Changing an antibody interface against a Xanthomonas oryzae signalling protein

The target was a histidine kinase/response regulator hybrid protein from Xanthomonas oryzae, possibly a single domain of it: MAPIVQVVLACFAQESSMRKRLDDVQQALQNRKQIDRAKGLLMEKRGLSEADAYAALRQQAMKQGVKLAEVARRIVAMADLLG

The starting antibody Fv, with heavy (H:) and light (L:) chains each numbered sequentially, was: VH: QVQLVQSGAEVKKPGSSVKVSCKASGYTFKEYVIHWVRQAPGQGLEWIGYIYAENGRTEYNQKFKDKATITADESTNTAYMELSSLRSEDTAVYYCARDLGKADYWGQGTLVTVSS VL: DIQMTQSPSTLSASVGDRVTITCSASSSDYYHHWYQQKPGKAPKLLIYTTDFLASGVPARFSGSGSGTEFTLTISSLQPDDFATYYCHQEDGPPSTFGQGTKVEVK

Predicted starting complex, target first:
Amino acid sequence: MAPIVQVVLACFAQESSMRKRLDDVQQALQNRKQIDRAKGLLMEKRGLSEADAYAALRQQAMKQGVKLAEVARRIVAMADLLG
Amino acid sequence: QVQLVQSGAEVKKPGSSVKVSCKASGYTFKEYVIHWVRQAPGQGLEWIGYIYAENGRTEYNQKFKDKATITADESTNTAYMELSSLRSEDTAVYYCARDLGKADYWGQGTLVTVSS
Amino acid sequence: DIQMTQSPSTLSASVGDRVTITCSASSSDYYHHWYQQKPGKAPKLLIYTTDFLASGVPARFSGSGSGTEFTLTISSLQPDDFATYYCHQEDGPPSTFGQGTKVEVK
């Protein structure tokens, strides 16, 4: 009985760790999608090369002290608002 | 043309501090960040941090946050990095750089030697 | 922090050889950059944003990769190419470099 309980608790801990890792991967994927959208908007609307668009996003992140994905989200939200 | 000129080599005793300068020219200093990168003898490159001169914003590699203090003087277009409580393992060449990863411009490097 | 591991750490090669250097990131990042460094000199940018040649860099240099695996290739090694090479990322703070790959005369 006690050994079975220990095995069940270990399985729950392992599942919780794996779900956390999956959530982290999913968040990273969503961040990348937002960065790609923002980069595409800068390339289209500002005529920037891919390298220049990425550099512009990085510069803004450094200037404002926020993460790159947050800058990207703000640019995408502004573009959606302006139609 | 963009140019970064660093202060000369320094020899320091353990426990002291050093301030390395990086004078920028050929561009609008406050519009770009300046990064600091170090290289210990025979070792690879390590990013220390950056400063954005317009508002004084800094970001540090956690490894160096209690060792290095990065500042900038907009009136002289100069960035500074101060290293405190020097130890022998702080012996390295220290570089300043603008725009890592695209159109990079590097200073010539400053050798800081810490020995008793 | 995104840790960058280069392979190999040291590579012996002859002029004319095809040289391949691999960089593995501990988590998926967006772009990698490659630098060349010779003794006593500051690093020099070779490849930026994974596969764009920096100004003045010979066409024998190329970059590729995505996700966690990135590669620098020298199609036909020249005498000027004996140096140490670093991969670099700036997607997340802190910016990190690989440990370096020394390409030396065989």

Nothing here rests on measurement; every structure and every effect on binding is a prediction.

The first trial, H:Y50K + L:E90R, gave a large predicted loss. H:Y50, in CDR-H2, had rested against M62 of the target (whose residues carry no prefix) and hydrogen-bonded to its backbone. L:E90, in CDR-L3, had lain against R58. The variant could not be placed reliably, but a charge beside a nonpolar methionine and an arginine facing another arginine were both plausible liabilities.

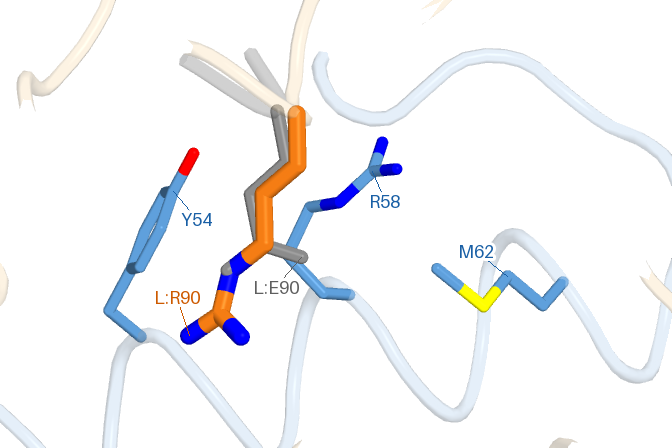
L:E90R overlaid on the earlier pose near Y54, R58 and M62, with the old side chain gray, the new one orange and target residues blue. In every panel, a dashed line is a polar contact in that particular model; the discussion ignores those that don't recur across predictions.

H:E31S + H:Y52W + H:R57N + H:K102R was predicted to bind far more weakly. In CDR-H2, H:Y52 had leaned on K63, while H:R57 had bonded to the K63 backbone and covered Q64 and G65. H:E31 had only grazed K63, and H:K102 in CDR-H3 had formed a salt bridge with D52. With the new pose uncertain, no single change could be blamed.

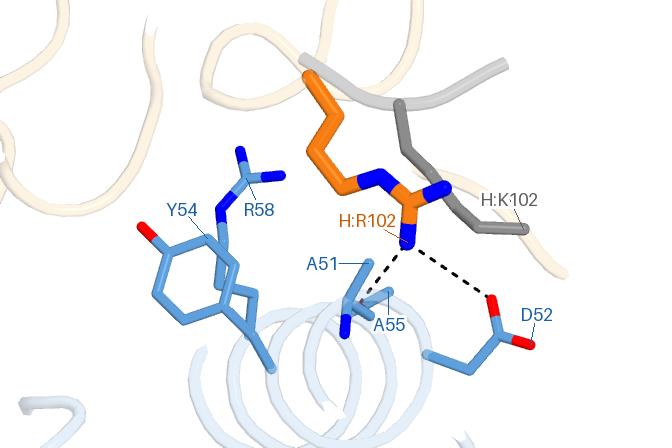
H:K102R with target residues A51, D52, Y54, A55 and R58.

A large predicted loss also followed H:Y52Q + L:Y30M. L:Y30, in CDR-L1, had lain against R32, I35, D36, K39 and Y54, hydrogen-bonding to D36 and K39. Methionine has neither the ring nor the hydroxyl, and glutamine gave up the flat face that H:Y52 offered K63. No dependable pose emerged to separate these effects.

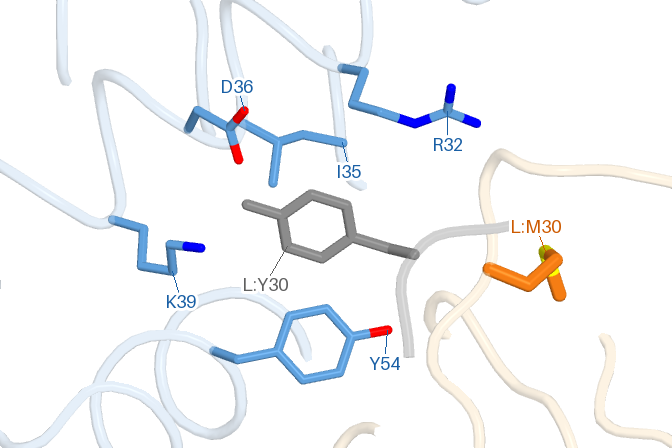
L:Y30M overlaid on the earlier pose near R32, I35, D36, K39 and Y54.

H:R57K + L:E90D left predicted binding essentially unchanged. Lysine lost the arginine's hydrogen bond to K63 and only brushed M62 through G65. The shorter acid, however, formed a salt bridge and a backbone hydrogen bond with R58, and the L:P93 backbone bonded to K67. These effects may have cancelled, and the starting design was retained.

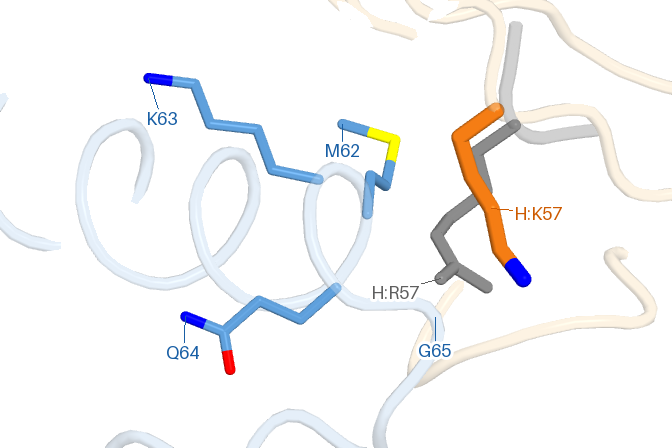
H:R57K with target residues M62, K63, Q64 and G65.

With H:Y50W + L:E90A, the antibody was predicted to bind more weakly. Tryptophan kept an aromatic ring for M62 but was bulkier and lacked the hydroxyl, while alanine removed the acid beside R58. Either could have mattered, and the variant's position on the target was unresolved.

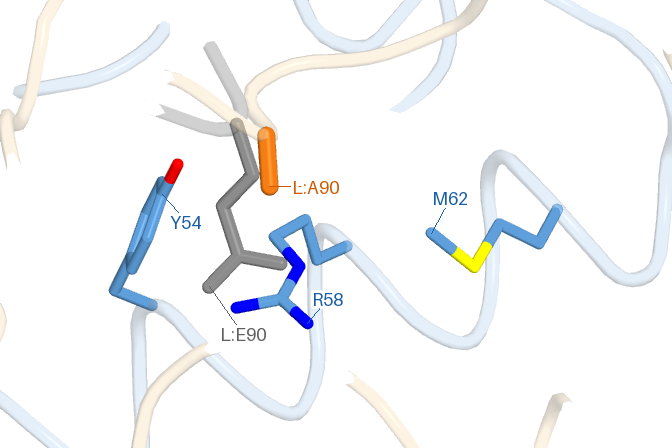
L:E90A with target residues Y54, R58 and M62.

The next trial, H:Y32I + H:Y50N + H:R57Y + L:Y31G, produced a large predicted loss. H:Y32 had made no lasting contact, but the other changes replaced the side chains holding M62 through G65 and removed L:Y31, which had hydrogen-bonded to K39 and E50 and lain against Y54. Both chains probably lost support, although no reliable pose showed this.

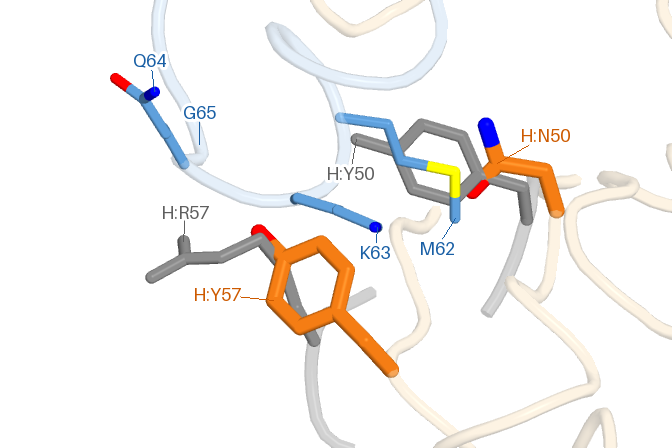
H:R57Y and H:Y50N with target residues M62, K63, Q64 and G65.

H:Y52R + L:Y30D was predicted to bind much more weakly. Arginine brought a positive charge to the position beside K63, and aspartate traded a broad ring for a small acid near D36. Like charges and lost packing were possible causes, but the complex was too uncertain to confirm them.

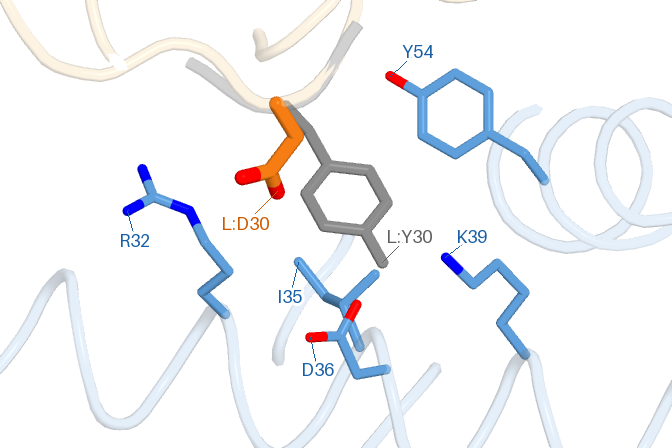
L:Y30D overlaid on the earlier pose near R32, I35, D36, K39 and Y54.

For H:Y52F + H:N55L, the result was a predicted loss. Phenylalanine preserved the ring that had met K63, but leucine could not reproduce the hydrogen bond from the H:N55 side chain to the K63 backbone. That bond was a reasonable suspect, though the missing tyrosine hydroxyl could not be excluded and the new contacts were unclear.

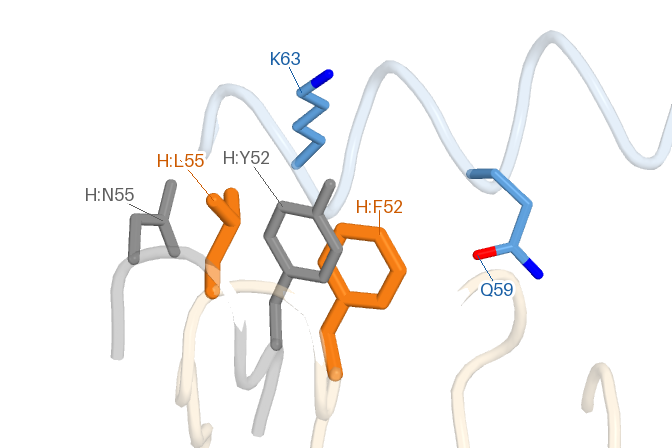
H:Y52F and H:N55L with target residues Q59 and K63.

H:Y50Q + L:D29A brought a large predicted loss. L:D29 in CDR-L1 had scarcely reached R32, so suspicion fell more on H:Y50, where glutamine could still donate a hydrogen bond but offered M62 no ring. This remained an inference, since the variant had no trustworthy pose.

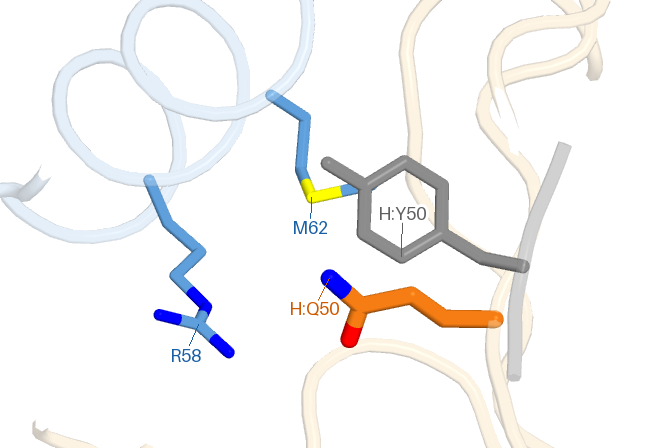
H:Y50Q with target residues R58 and M62.

The pair H:N55R + H:R57E was predicted to bind more weakly. Both original side chains had bonded to the K63 backbone, near the end of a helix, where exposed carbonyls typically favor hydrogen-bond donors. Glutamate is not a donor, and arginine is much longer than asparagine. Where the altered loop settled could not be established.

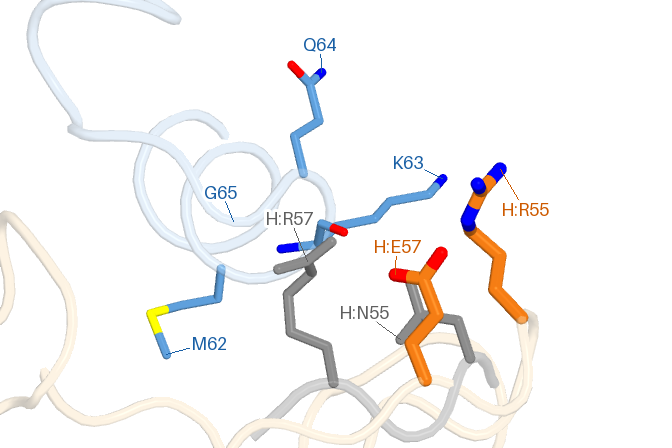
H:R57E and H:N55R with target residues M62, K63, Q64 and G65.

H:Y32S + H:A103I gave a predicted gain and was carried forward as the best design so far. Neither position, in CDR-H1 and CDR-H3 respectively, touched the target steadily before or after. Elsewhere, H:E54 formed a salt bridge with K63 and the H:D99 backbone bonded to Q59, while the H:Y50 hydrogen bond to M62 and the H:K102 salt bridge to D52 disappeared. The changes may have acted indirectly, by adjusting the loops.

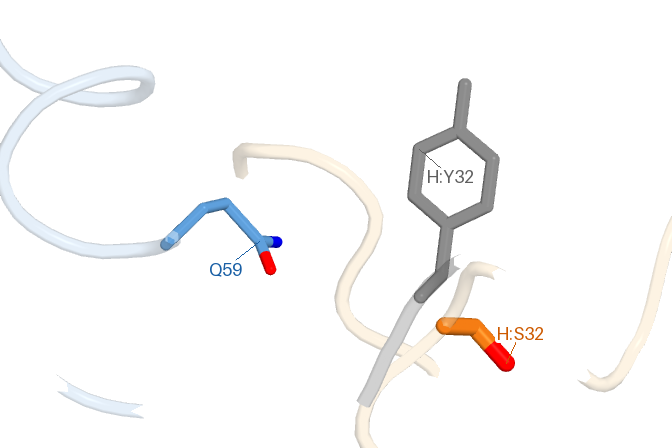
H:Y32S with target residue Q59.

Against this new design, H:L100D + L:D29V showed a large predicted loss. H:100, in CDR-H3, only skimmed Q59 with either side chain, whereas L:29 lost a backbone hydrogen bond to R32. The links from H:E54 and H:N55 to K63 and from the H:D99 backbone to Q59 also vanished. New contacts from H:E31 to Q59, L:Y30 to Y54 and L:Y31 to L68 apparently did not compensate.

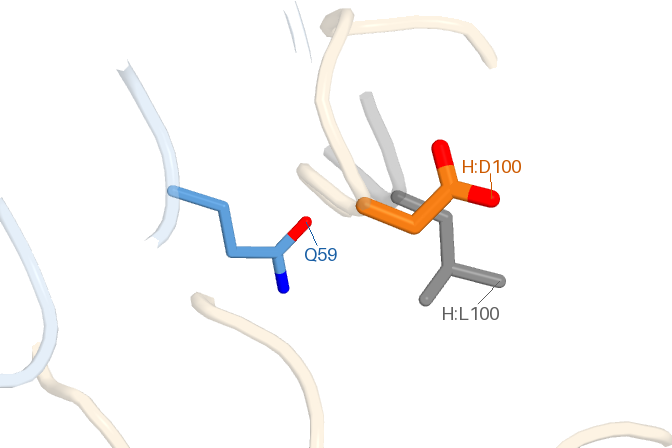
H:L100D with target residue Q59.

H:L100Q + L:Y30L + L:Y31N + L:F52G was predicted to bind more weakly. H:100 stayed marginal, but the light chain gave up much of its aromatic surface. L:L30 made no lasting contact, L:N31 lost the hydrogen bonds to K39 and E50, and L:G52 in CDR-L2 hardly reached A51, where phenylalanine had rested. The pose shifted, adding a bond from L:Y48 to D52 but breaking those from H:D99 to Q59.

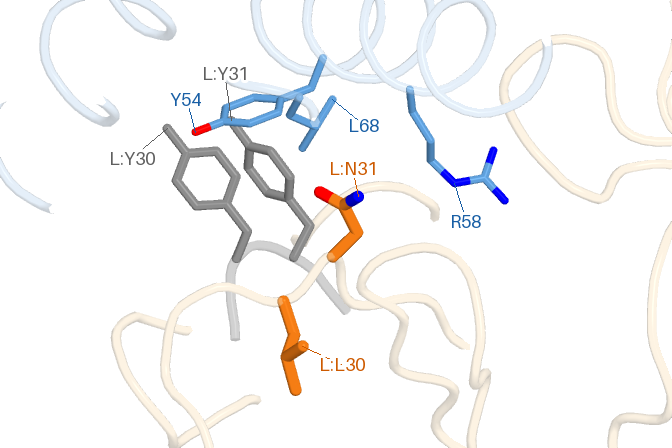
L:Y31N and L:Y30L near Y54, R58 and L68, with the old binder overlaid on the new pose.

A large predicted loss came with H:Y50M + H:Y52I. The tyrosines had pressed against M62 and K63, and their replacements were hydrophobic but not aromatic. Although the variant could not be positioned with confidence, the result suggested that hydrophobicity alone was insufficient for this pair of positions.

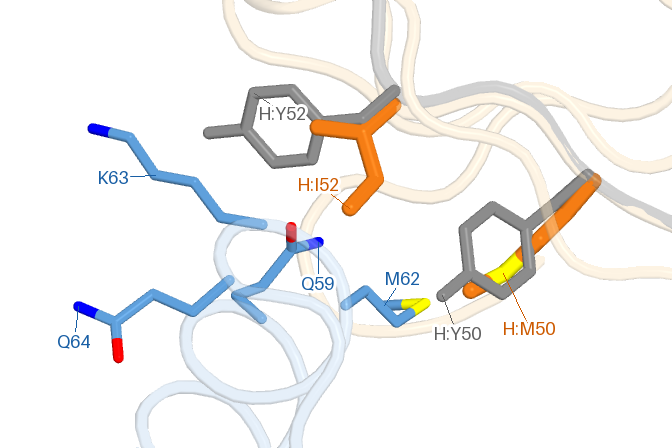
H:Y52I and H:Y50M overlaid on the earlier pose near Q59, M62, K63 and Q64.

H:Y50R + L:Y31H was likewise predicted to bind far more weakly. Arginine put a charge where a ring had met M62. Histidine kept a ring at L:31, but perhaps one too short to reach K39 and E50 as tyrosine had. The modelled complex was too doubtful to apportion the loss.

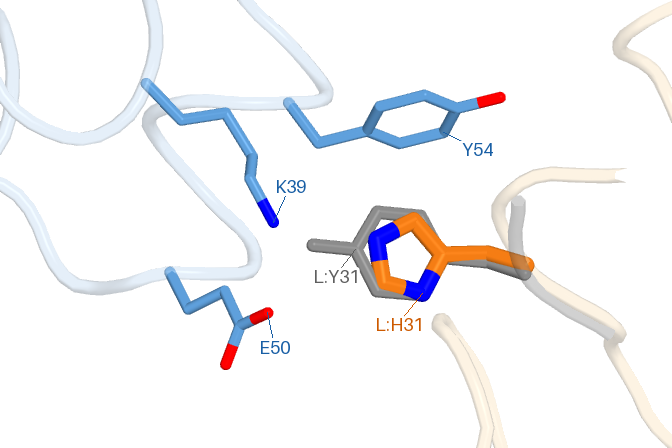
L:Y31H overlaid on the earlier pose near K39, E50 and Y54.

H:L100D + L:E90D + L:P94Q + L:S95F was predicted to bind more tightly and became the best design so far. In CDR-L3, L:F95 reached M62, which serine had not, and L:D90 retained the salt bridge to R58 that glutamate had by then acquired. H:D100 and L:Q94 made little or no contact. New hydrogen bonds joined H:Y50 to M62, H:R57 to Q64 and H:E31 to Q59, while H:D99 released Q59 and L:Y30 left R32.

Another ring beside methionine was an attractive explanation, but no variant isolated it. The presence of H:L100D also hinted that L:D29V had driven the earlier loss from their pairing, although the surroundings differed.

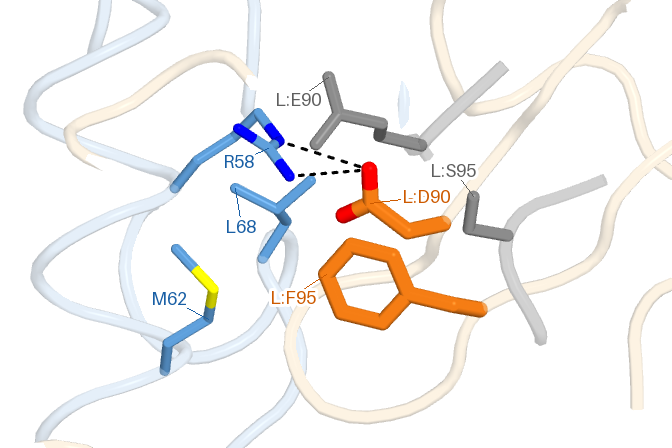
L:E90D and L:S95F with target residues R58, M62 and L68.

H:V33A + H:R57N + L:D29V + L:D90E led to a predicted loss. Alanine in CDR-H1 kept little of valine's contact with M62. H:N57 bonded to the M62 backbone instead of those of K63 and Q64, and L:V29 gave up contacts that aspartate now made with A28 and N31. L:E90 still paired with R58, but L:D91 lost K67 and L68, and L:P93 lost G65. The weaker hold on this target loop may have contributed.

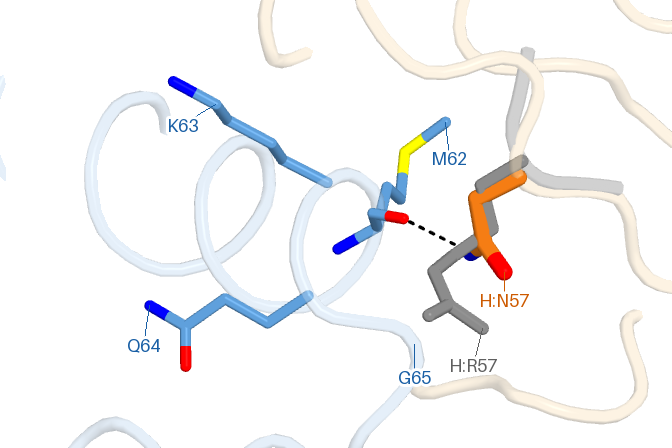
H:R57N with target residues M62, K63, Q64 and G65.

H:D99L + H:D100E + H:G101L + L:S28G was predicted to bind more weakly. H:L99 exchanged a salt bridge with R58 for a backbone hydrogen bond, and H:L101 lost glycine's backbone bond to R58 while settling against Y54, A55 and R58. H:E100 remained peripheral, and L:G28 lost a backbone bond to R32. Despite the added hydrophobic contact and a restored salt bridge from H:K102 to D52, the trade seemed unfavorable, perhaps because R58 was better served by an acid.

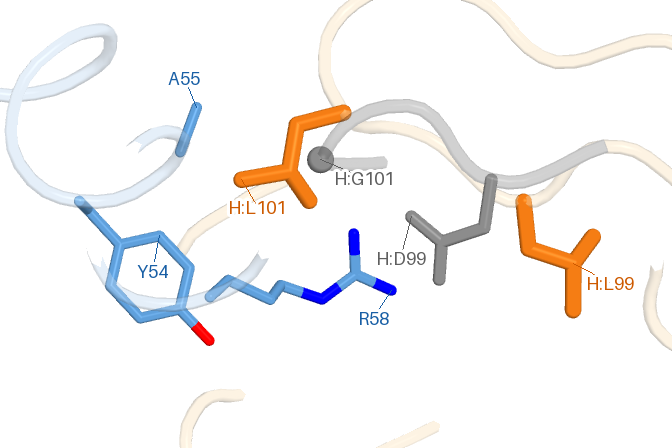
H:G101L and H:D99L near Y54, A55 and R58, with the old binder overlaid on the new pose.

The best design overall carried H:Y32S + H:L100D + H:A103I + L:E90D + L:P94Q + L:S95F. It was predicted to bind far more tightly than the start, with moderate confidence in its interface.

Its sequences were: VH: QVQLVQSGAEVKKPGSSVKVSCKASGYTFKESVIHWVRQAPGQGLEWIGYIYAENGRTEYNQKFKDKATITADESTNTAYMELSSLRSEDTAVYYCARDDGKIDYWGQGTLVTVSS VL: DIQMTQSPSTLSASVGDRVTITCSASSSDYYHHWYQQKPGKAPKLLIYTTDFLASGVPARFSGSGSGTEFTLTISSLQPDDFATYYCHQDDGPQFTFGQGTKVEVK

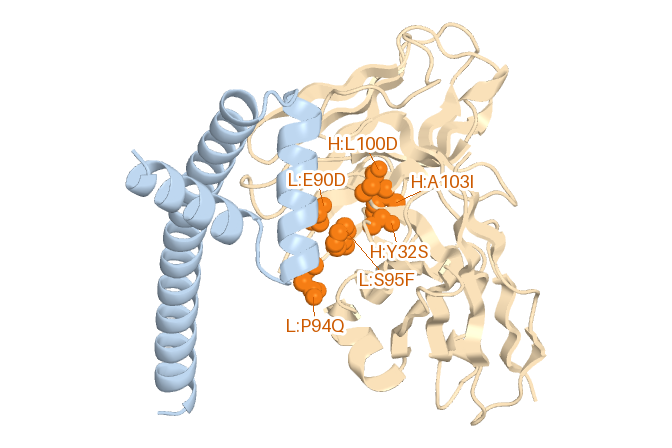
The final complex, with the target pale blue, the binder pale orange and the side chains that differ from the start as orange spheres.

The predictions favored surrounding M62 with nonpolar and aromatic side chains, here H:V33, H:Y50 and L:F95, and meeting R58 with acids at H:99 and L:90 alongside the H:G101 backbone. K63 suited the ring of H:Y52 and the charge of H:E54, while H:N55 and H:R57 supplied hydrogen bonds to the backbone there. L:D91 and L:P93 held the stretch from G65 to L68. Elsewhere on the light chain, the favored arrangement had L:D29 at N31, tyrosines at L:30 and L:31 covering I35, D36, K39 and Y54, and L:F52 beside A51.

The predictions argued against positive charges facing R58 or K63, valine at L:29, and replacing H:Y50, H:Y52, L:Y30 or L:Y31, since every variant lacking one of these tyrosines showed a predicted loss. Because changes always came in groups, these preferences were better supported as a pattern than residue by residue.